User: What is the target, and where is the site?

Reply: It is the excreted virulence factor EspC from Saccharothrix, possibly just one domain of it. The site runs along its helices and adjoining loops, mixing hydrophobic patches with several arginines.

User: The target sequence is MFTADTGRMRASAKRFRQAGDRVEVASGALAGTEVPGGAFGESGPGPRTAAVLDAAVARRTEGLRRRRHSLADIADRIERDADTYDDTDNANSDDITRAGAQ

The starting design, a 76-residue minibinder, is MKTKEELIKELFDIVDKDIEETKKHPSFPERFKELLKKFEKTGNAEEFFENYDELEKKDNPTMKKFMELLKELEEA

What do the answers rest on?

Reply: All structures and effects on binding are computed, not measured in a laboratory. Each round mutates the binder and compares the result with the incumbent, the best design so far.

User: Is Y52V tolerated without loss of affinity?

Reply: No, predicted affinity falls sharply. Binder Tyr52, in helix 3, packs against target Arg67, and the valine variant has no reliable pose. A short, branched side chain probably cannot replace a ring lying against arginine.

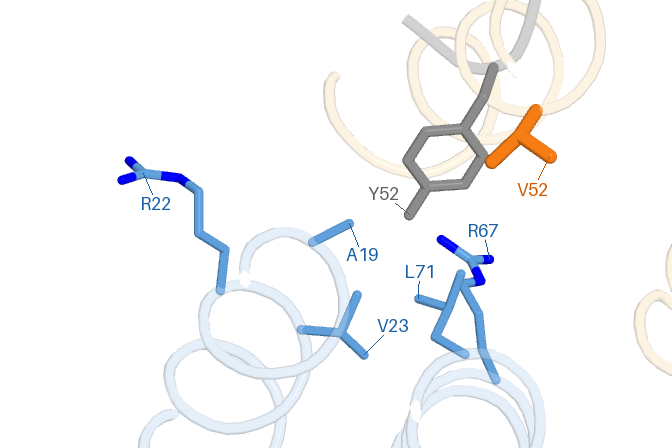
Y52V near target Arg22, Arg67 and Leu71, with the old side chain gray, the new one orange and target residues blue. Each close-up shows one of several predicted models, with close polar atoms joined by dashes; the text goes by what most predictions agree on, which may be fewer bonds.

User: Would E56Q with L70Q be a gain or a loss?

Reply: A large predicted loss. In helix 3, Glu56 forms a salt bridge with target Arg22, while Leu70 rests on target Thr33 and Val57. The glutamines remove a charge and a hydrophobic surface. No dependable pose emerges, and either could be responsible.

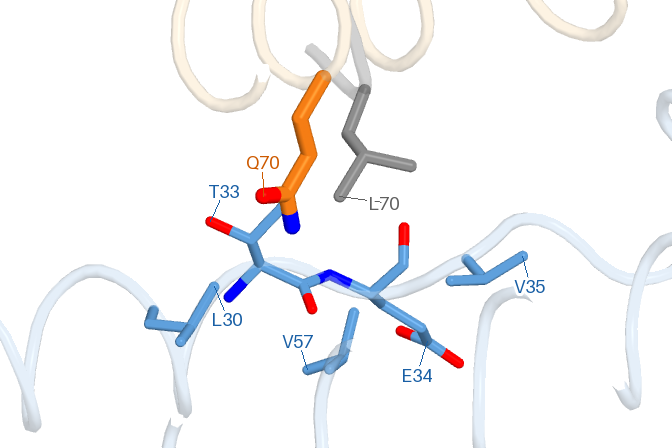
L70Q, overlaid on the earlier pose, near target Leu30, Thr33 and Val57.

User: What's the likely effect of F49L with D53P?

Reply: Likely a large loss in binding. Binder Phe49 lies against target Arg15 and Phe16, while Asp53 has no lasting contact. The variant's placement is uncertain. Leucine gives up the ring and proline may disrupt helix 3, but their effects cannot be separated.

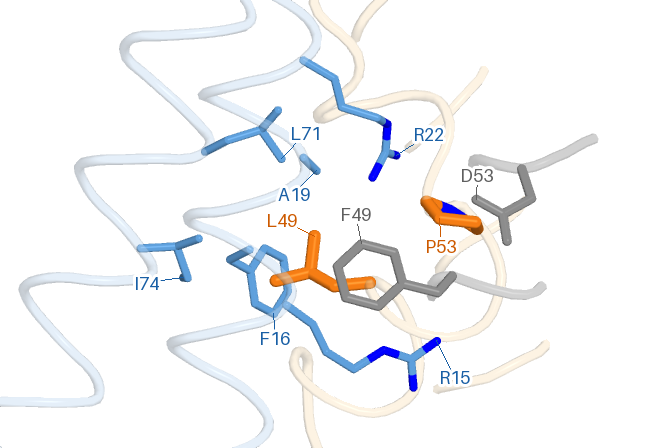
F49L and D53P, overlaid on the earlier pose, near target Arg15, Phe16 and Arg22.

User: Does Y52F weaken the interaction?

Reply: Yes, the predicted interaction weakens, and the pose becomes unreliable. Phenylalanine keeps the ring that meets target Arg67, which may be why it costs less than valine. The missing hydroxyl seems to matter too.

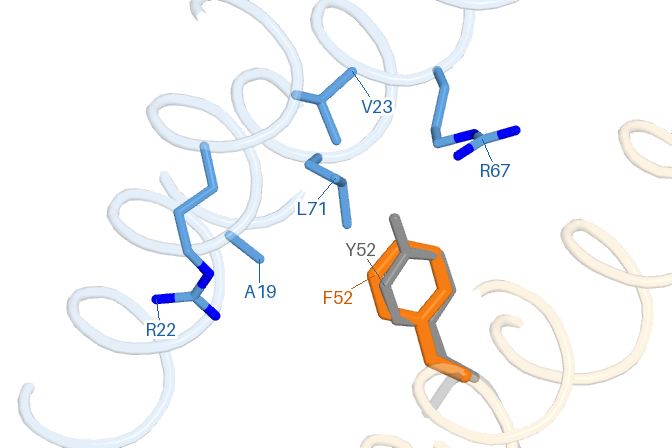
Y52F near target Arg22, Arg67 and Leu71.

User: Is A45M tolerated?

Reply: No, predicted affinity drops. Binder Ala45, in helix 3, only grazes target Ser12. Methionine may be too bulky there, though without a trustworthy pose that is a guess.

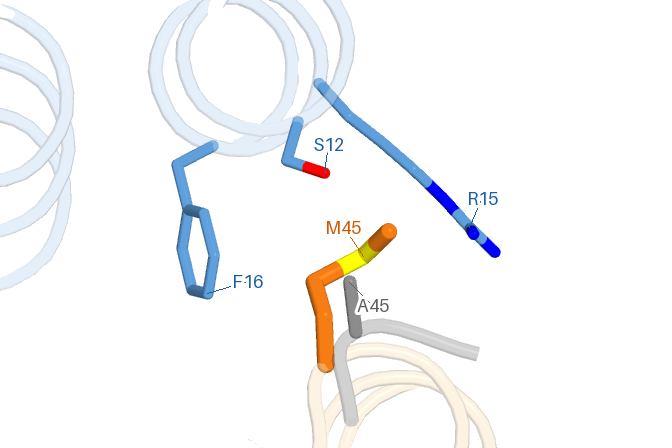
A45M near target Ser12, Arg15 and Phe16.

User: Would Y52W be a gain or a loss?

Reply: A large predicted loss, with no settled pose. Tryptophan can stack on arginine, but its larger ring system may not fit where tyrosine meets target Arg67.

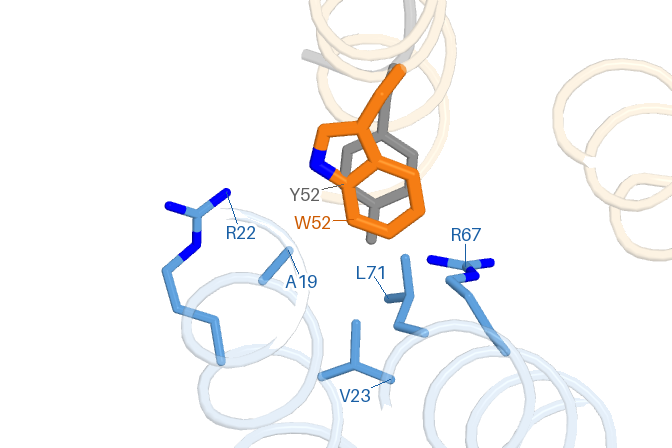
Y52W near target Val23, Arg67 and Leu71.

User: What's the likely effect of L36E together with Y52W?

Reply: Likely a loss, though milder than with Y52W alone. Binder Leu36, in helix 2, brushes target Phe16 and Ser70, and Tyr52's packing on target Arg67 is again disturbed. With the pose unresolved, contacts cannot explain why adding glutamate softens the loss.

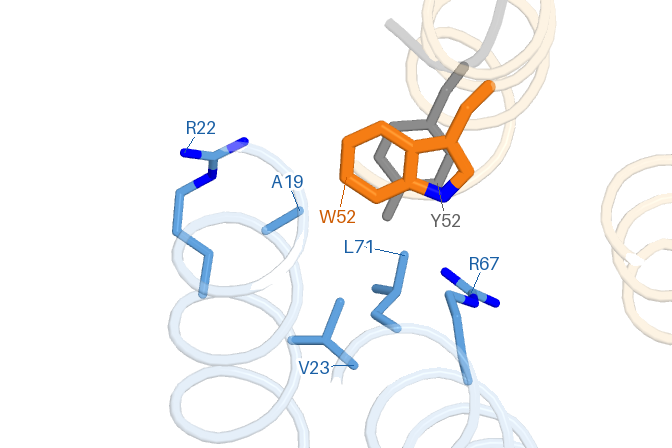
Y52W in the double mutant, near target Arg22, Arg67 and Leu71.

User: Does F49Y weaken the interaction?

Reply: Yes, greatly, in the prediction, and no credible pose remains. Binder Phe49 packs on target Arg15 and Phe16, where an added hydroxyl may lack room or a hydrogen-bonding partner.

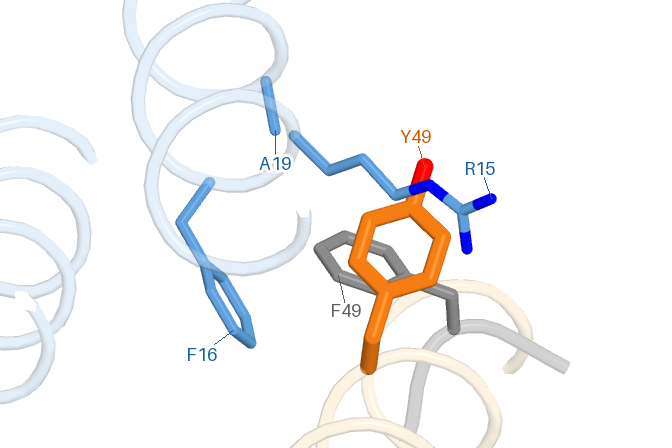
F49Y near target Arg15, Phe16 and Ala19.

User: Is F48V tolerated?

Reply: No, much of the predicted affinity is lost. Phe48, in binder helix 3, touches both Phe16 and Leu71 of the target. The variant cannot be placed reliably, but valine is probably too short to span that hydrophobic patch.

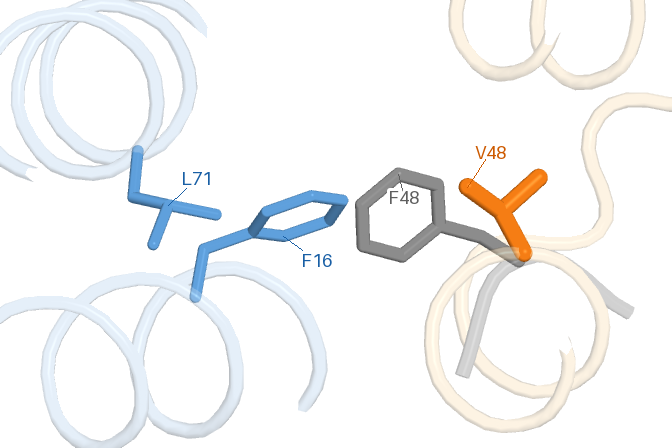
F48V, overlaid on the earlier pose, near target Phe16 and Leu71.

User: Would I8W be a gain or a loss?

Reply: A predicted loss. Ile8, in binder helix 1, sits against target Phe40. Tryptophan might crowd the neighboring target loop, although its position is uncertain.

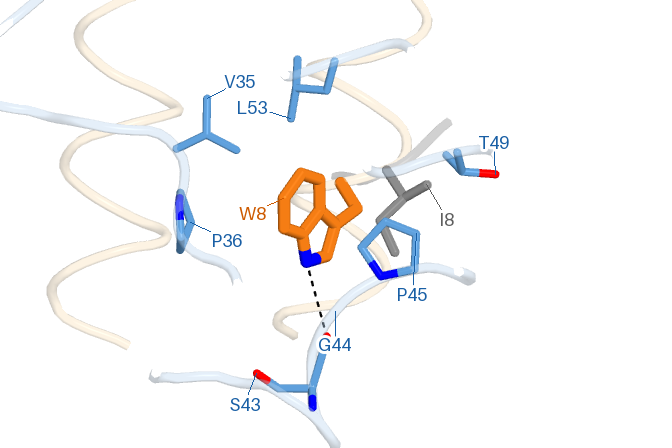
I8W near target Pro36, Pro45, Thr49 and Leu53.

User: What's the likely effect of E46L with Y52H?

Reply: Likely a large loss in binding. Leucine cannot keep the salt bridge from Glu46, in helix 3, to target Arg15, and histidine offers target Arg67 a smaller, more polar ring. The pose is unclear, as is each mutation's share.

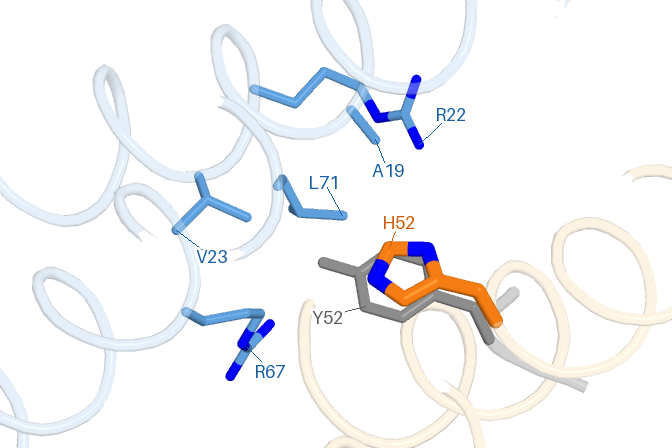
Y52H near target Arg22, Arg67 and Leu71.

User: Does L70H weaken the interaction?

Reply: Yes, the modelled interaction weakens severely, leaving no dependable pose. A polar ring presumably fits poorly where the binder's leucine packs on target Thr33 and Val57.

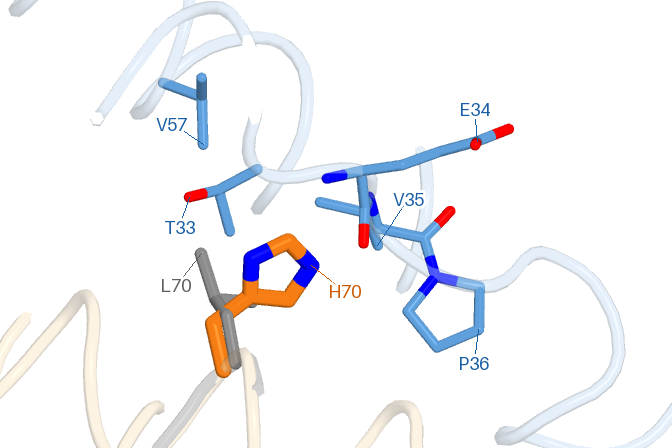
L70H, overlaid on the earlier pose, near target Thr33, Val35 and Val57.

User: Is Y52R tolerated?

Reply: No, predicted affinity falls steeply and the pose is uncertain. The ring against target Arg67 gives way to a positive charge, which may be repelled. Together with the other replacements, this suggests a need for tyrosine's particular shape and hydroxyl.

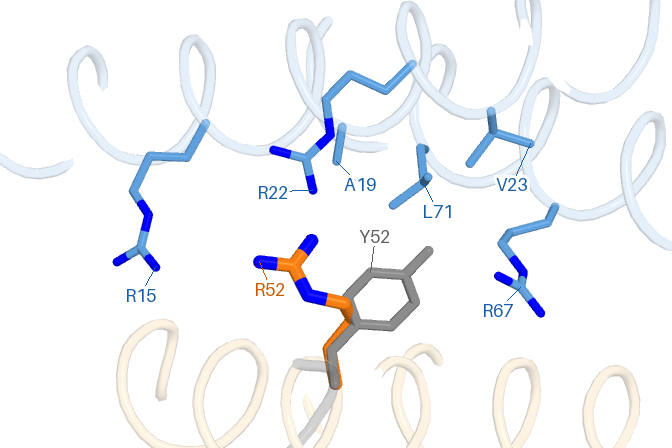
Y52R near target Arg15, Arg22 and Arg67.

User: Would M67I be a gain or a loss?

Reply: A large predicted gain. Binder Met67, in helix 3, packs on target Ala29 and Leu30. Isoleucine keeps both and adds target Ala26, while binder Tyr52 gains a hydrogen bond to target Arg67. The stiffer, branched side chain may seat the helix better on this small hydrophobic patch. This design becomes the incumbent.

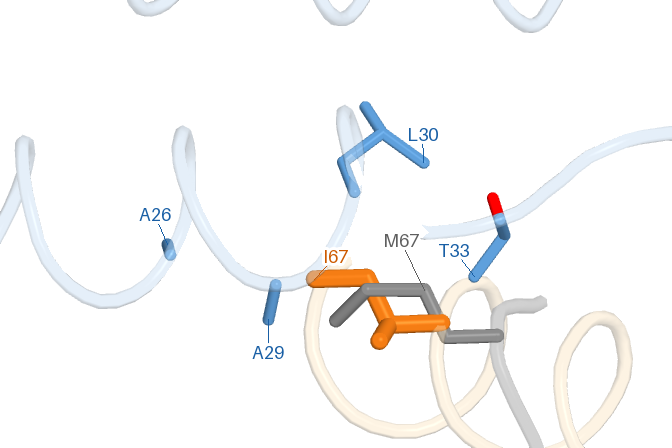
M67I near target Ala26, Ala29 and Leu30.

User: What's the likely effect of E5S with L70K?

Reply: Likely a large loss. Position 5, in binder helix 1, has no steady contact either way. Lys70 still packs on target Thr33 and Val57, adds Val35, and hydrogen bonds to the backbone of Leu30 and Thr33. However, binder Tyr52 loses its hydrogen bond, and binder Phe66 loses target Leu53 and Arg60. Lysine may shift helix 3, though it is not tested alone.

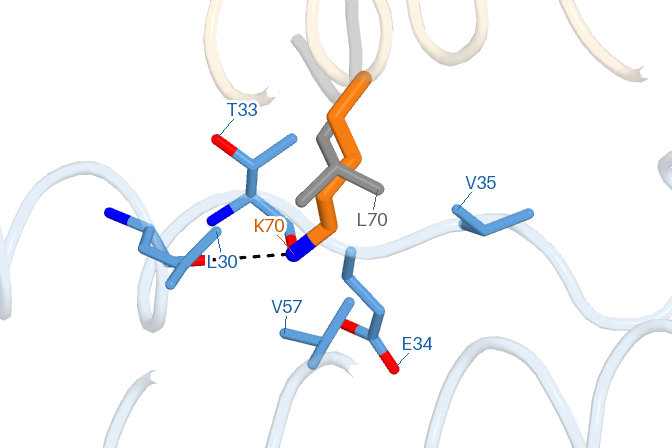
L70K near target Leu30, Thr33, Val35 and Val57.

User: Does D18E weaken the interaction?

Reply: No, the predicted interaction is essentially unaffected. Either acid reaches from helix 1 to form a salt bridge with target Arg60, so charge seems to matter more than length. Binder Ile8 picks up target Pro45, while binder Val15 loses target Ala56. The incumbent stays.

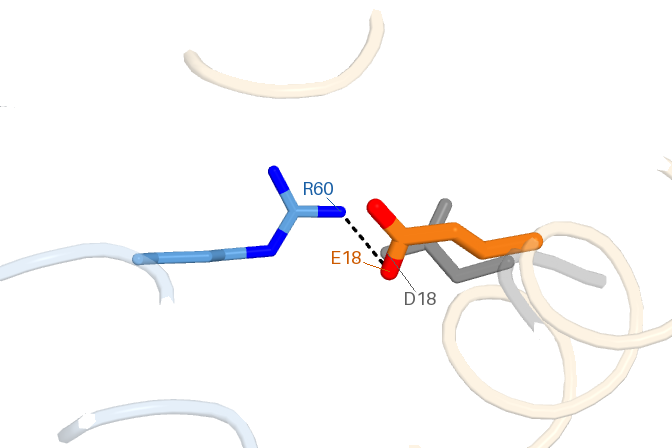
D18E near target Arg60.

User: Is F39Y with M63T tolerated?

Reply: Yes, and predicted affinity even improves. In helix 2, Tyr39 packs on target Phe16 and Ile74, as phenylalanine does. In helix 3, Met63's packing on target Arg60 and Leu64 gives way to a hydrogen bond from Thr63 to Arg60. Binder Thr62, Phe66 and Leu70 gain target Arg60, Ala56 and Leu53, respectively, while binder Glu74 loses target Thr33. This round cannot divide the credit. Both mutations join M67I in the incumbent.

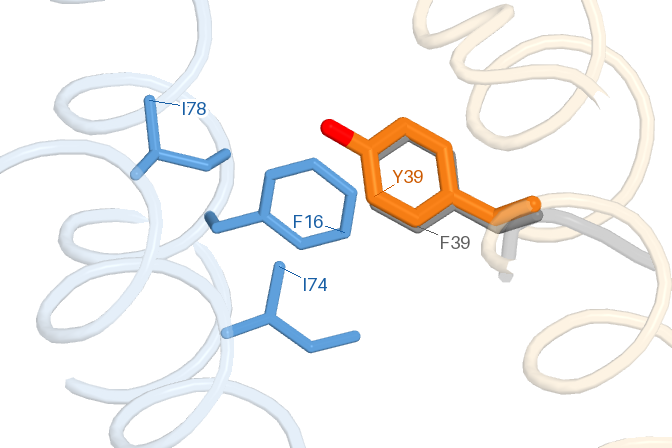
F39Y near target Phe16, Ile74 and Ile78.

User: Would K41E with E50K be a gain or a loss?

Reply: Neither one, in the prediction. These positions, in binder helices 2 and 3, make no lasting target contact before or after, which probably explains the indifference to charge. Neither mutation is kept.

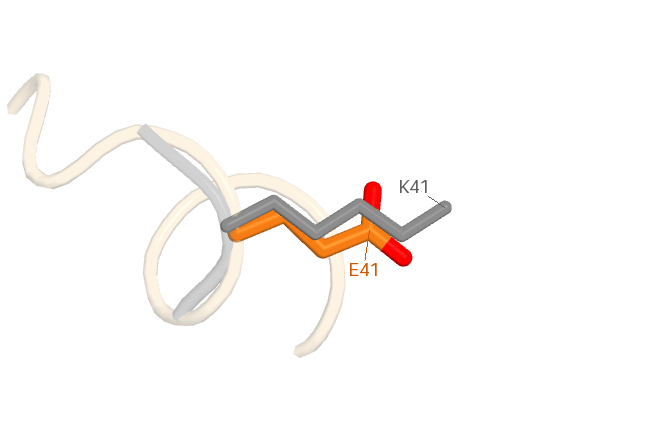
K41E, with no target residue close enough to be drawn.

User: What's the likely effect of Y39F?

Reply: Likely no real change. Phenylalanine keeps target Phe16 and Ile74 and adds Ile78, while binder Leu70 and Leu73 lose target Leu53 and Phe40, respectively. Since undoing F39Y makes little difference, M63T probably accounts for that pair's gain, perhaps because a small polar side chain lets helix 3 settle against target Arg60. The incumbent keeps Tyr39.

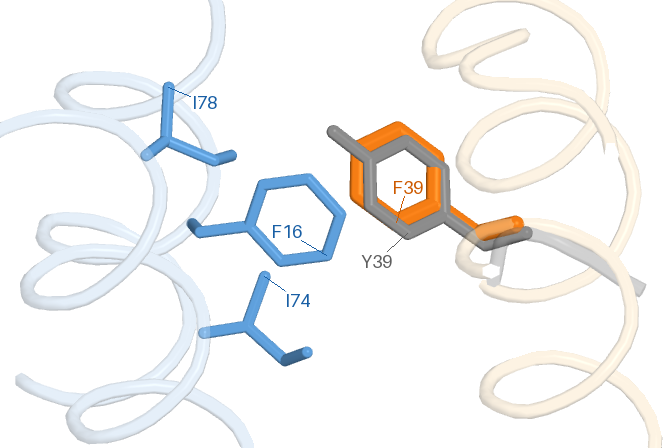
Y39F near target Phe16, Ile74 and Ile78.

User: Which design is best overall?

Reply: The one carrying M67I, F39Y and M63T. It is predicted to bind far better than the start, with a confidently modelled interface.

Its sequence is MKTKEELIKELFDIVDKDIEETKKHPSFPERFKELLKKYEKTGNAEEFFENYDELEKKDNPTTKKFIELLKELEEA

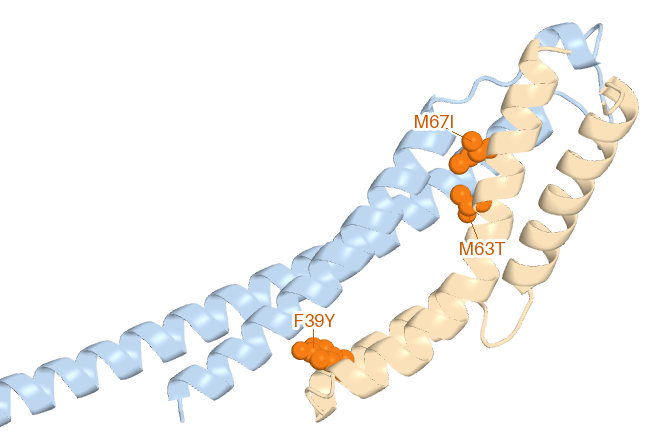
The final complex, with the target pale blue, the binder pale orange and side chains that differ from the start as orange spheres.

User: What does this target want from a binder?

Reply: The predictions favor aromatic rings, chiefly from helix 3: Phe48 and Phe49 around target Phe16, and Tyr52 against target Arg67. Binder position 39 accepts phenylalanine or tyrosine. Further along helix 3, they favor threonine at 63 to hydrogen bond with target Arg60, isoleucine at 67 against target Ala29 and Leu30, and leucine at 70 beside target Thr33.

Binder acids meet the target's arginines: Asp18 and Asp59 at Arg60, Glu40 at Arg77, Glu46 at Arg15 and Glu56 at Arg22. Only position 18 is varied alone, and either acid serves there.

The predictions argue against replacing binder Tyr52, shrinking Phe48, adding a hydroxyl at 49, adding bulk at 8 or 45, and putting polar or charged side chains at 70. Even an added hydroxyl or a missing one can be costly where the rings meet this target.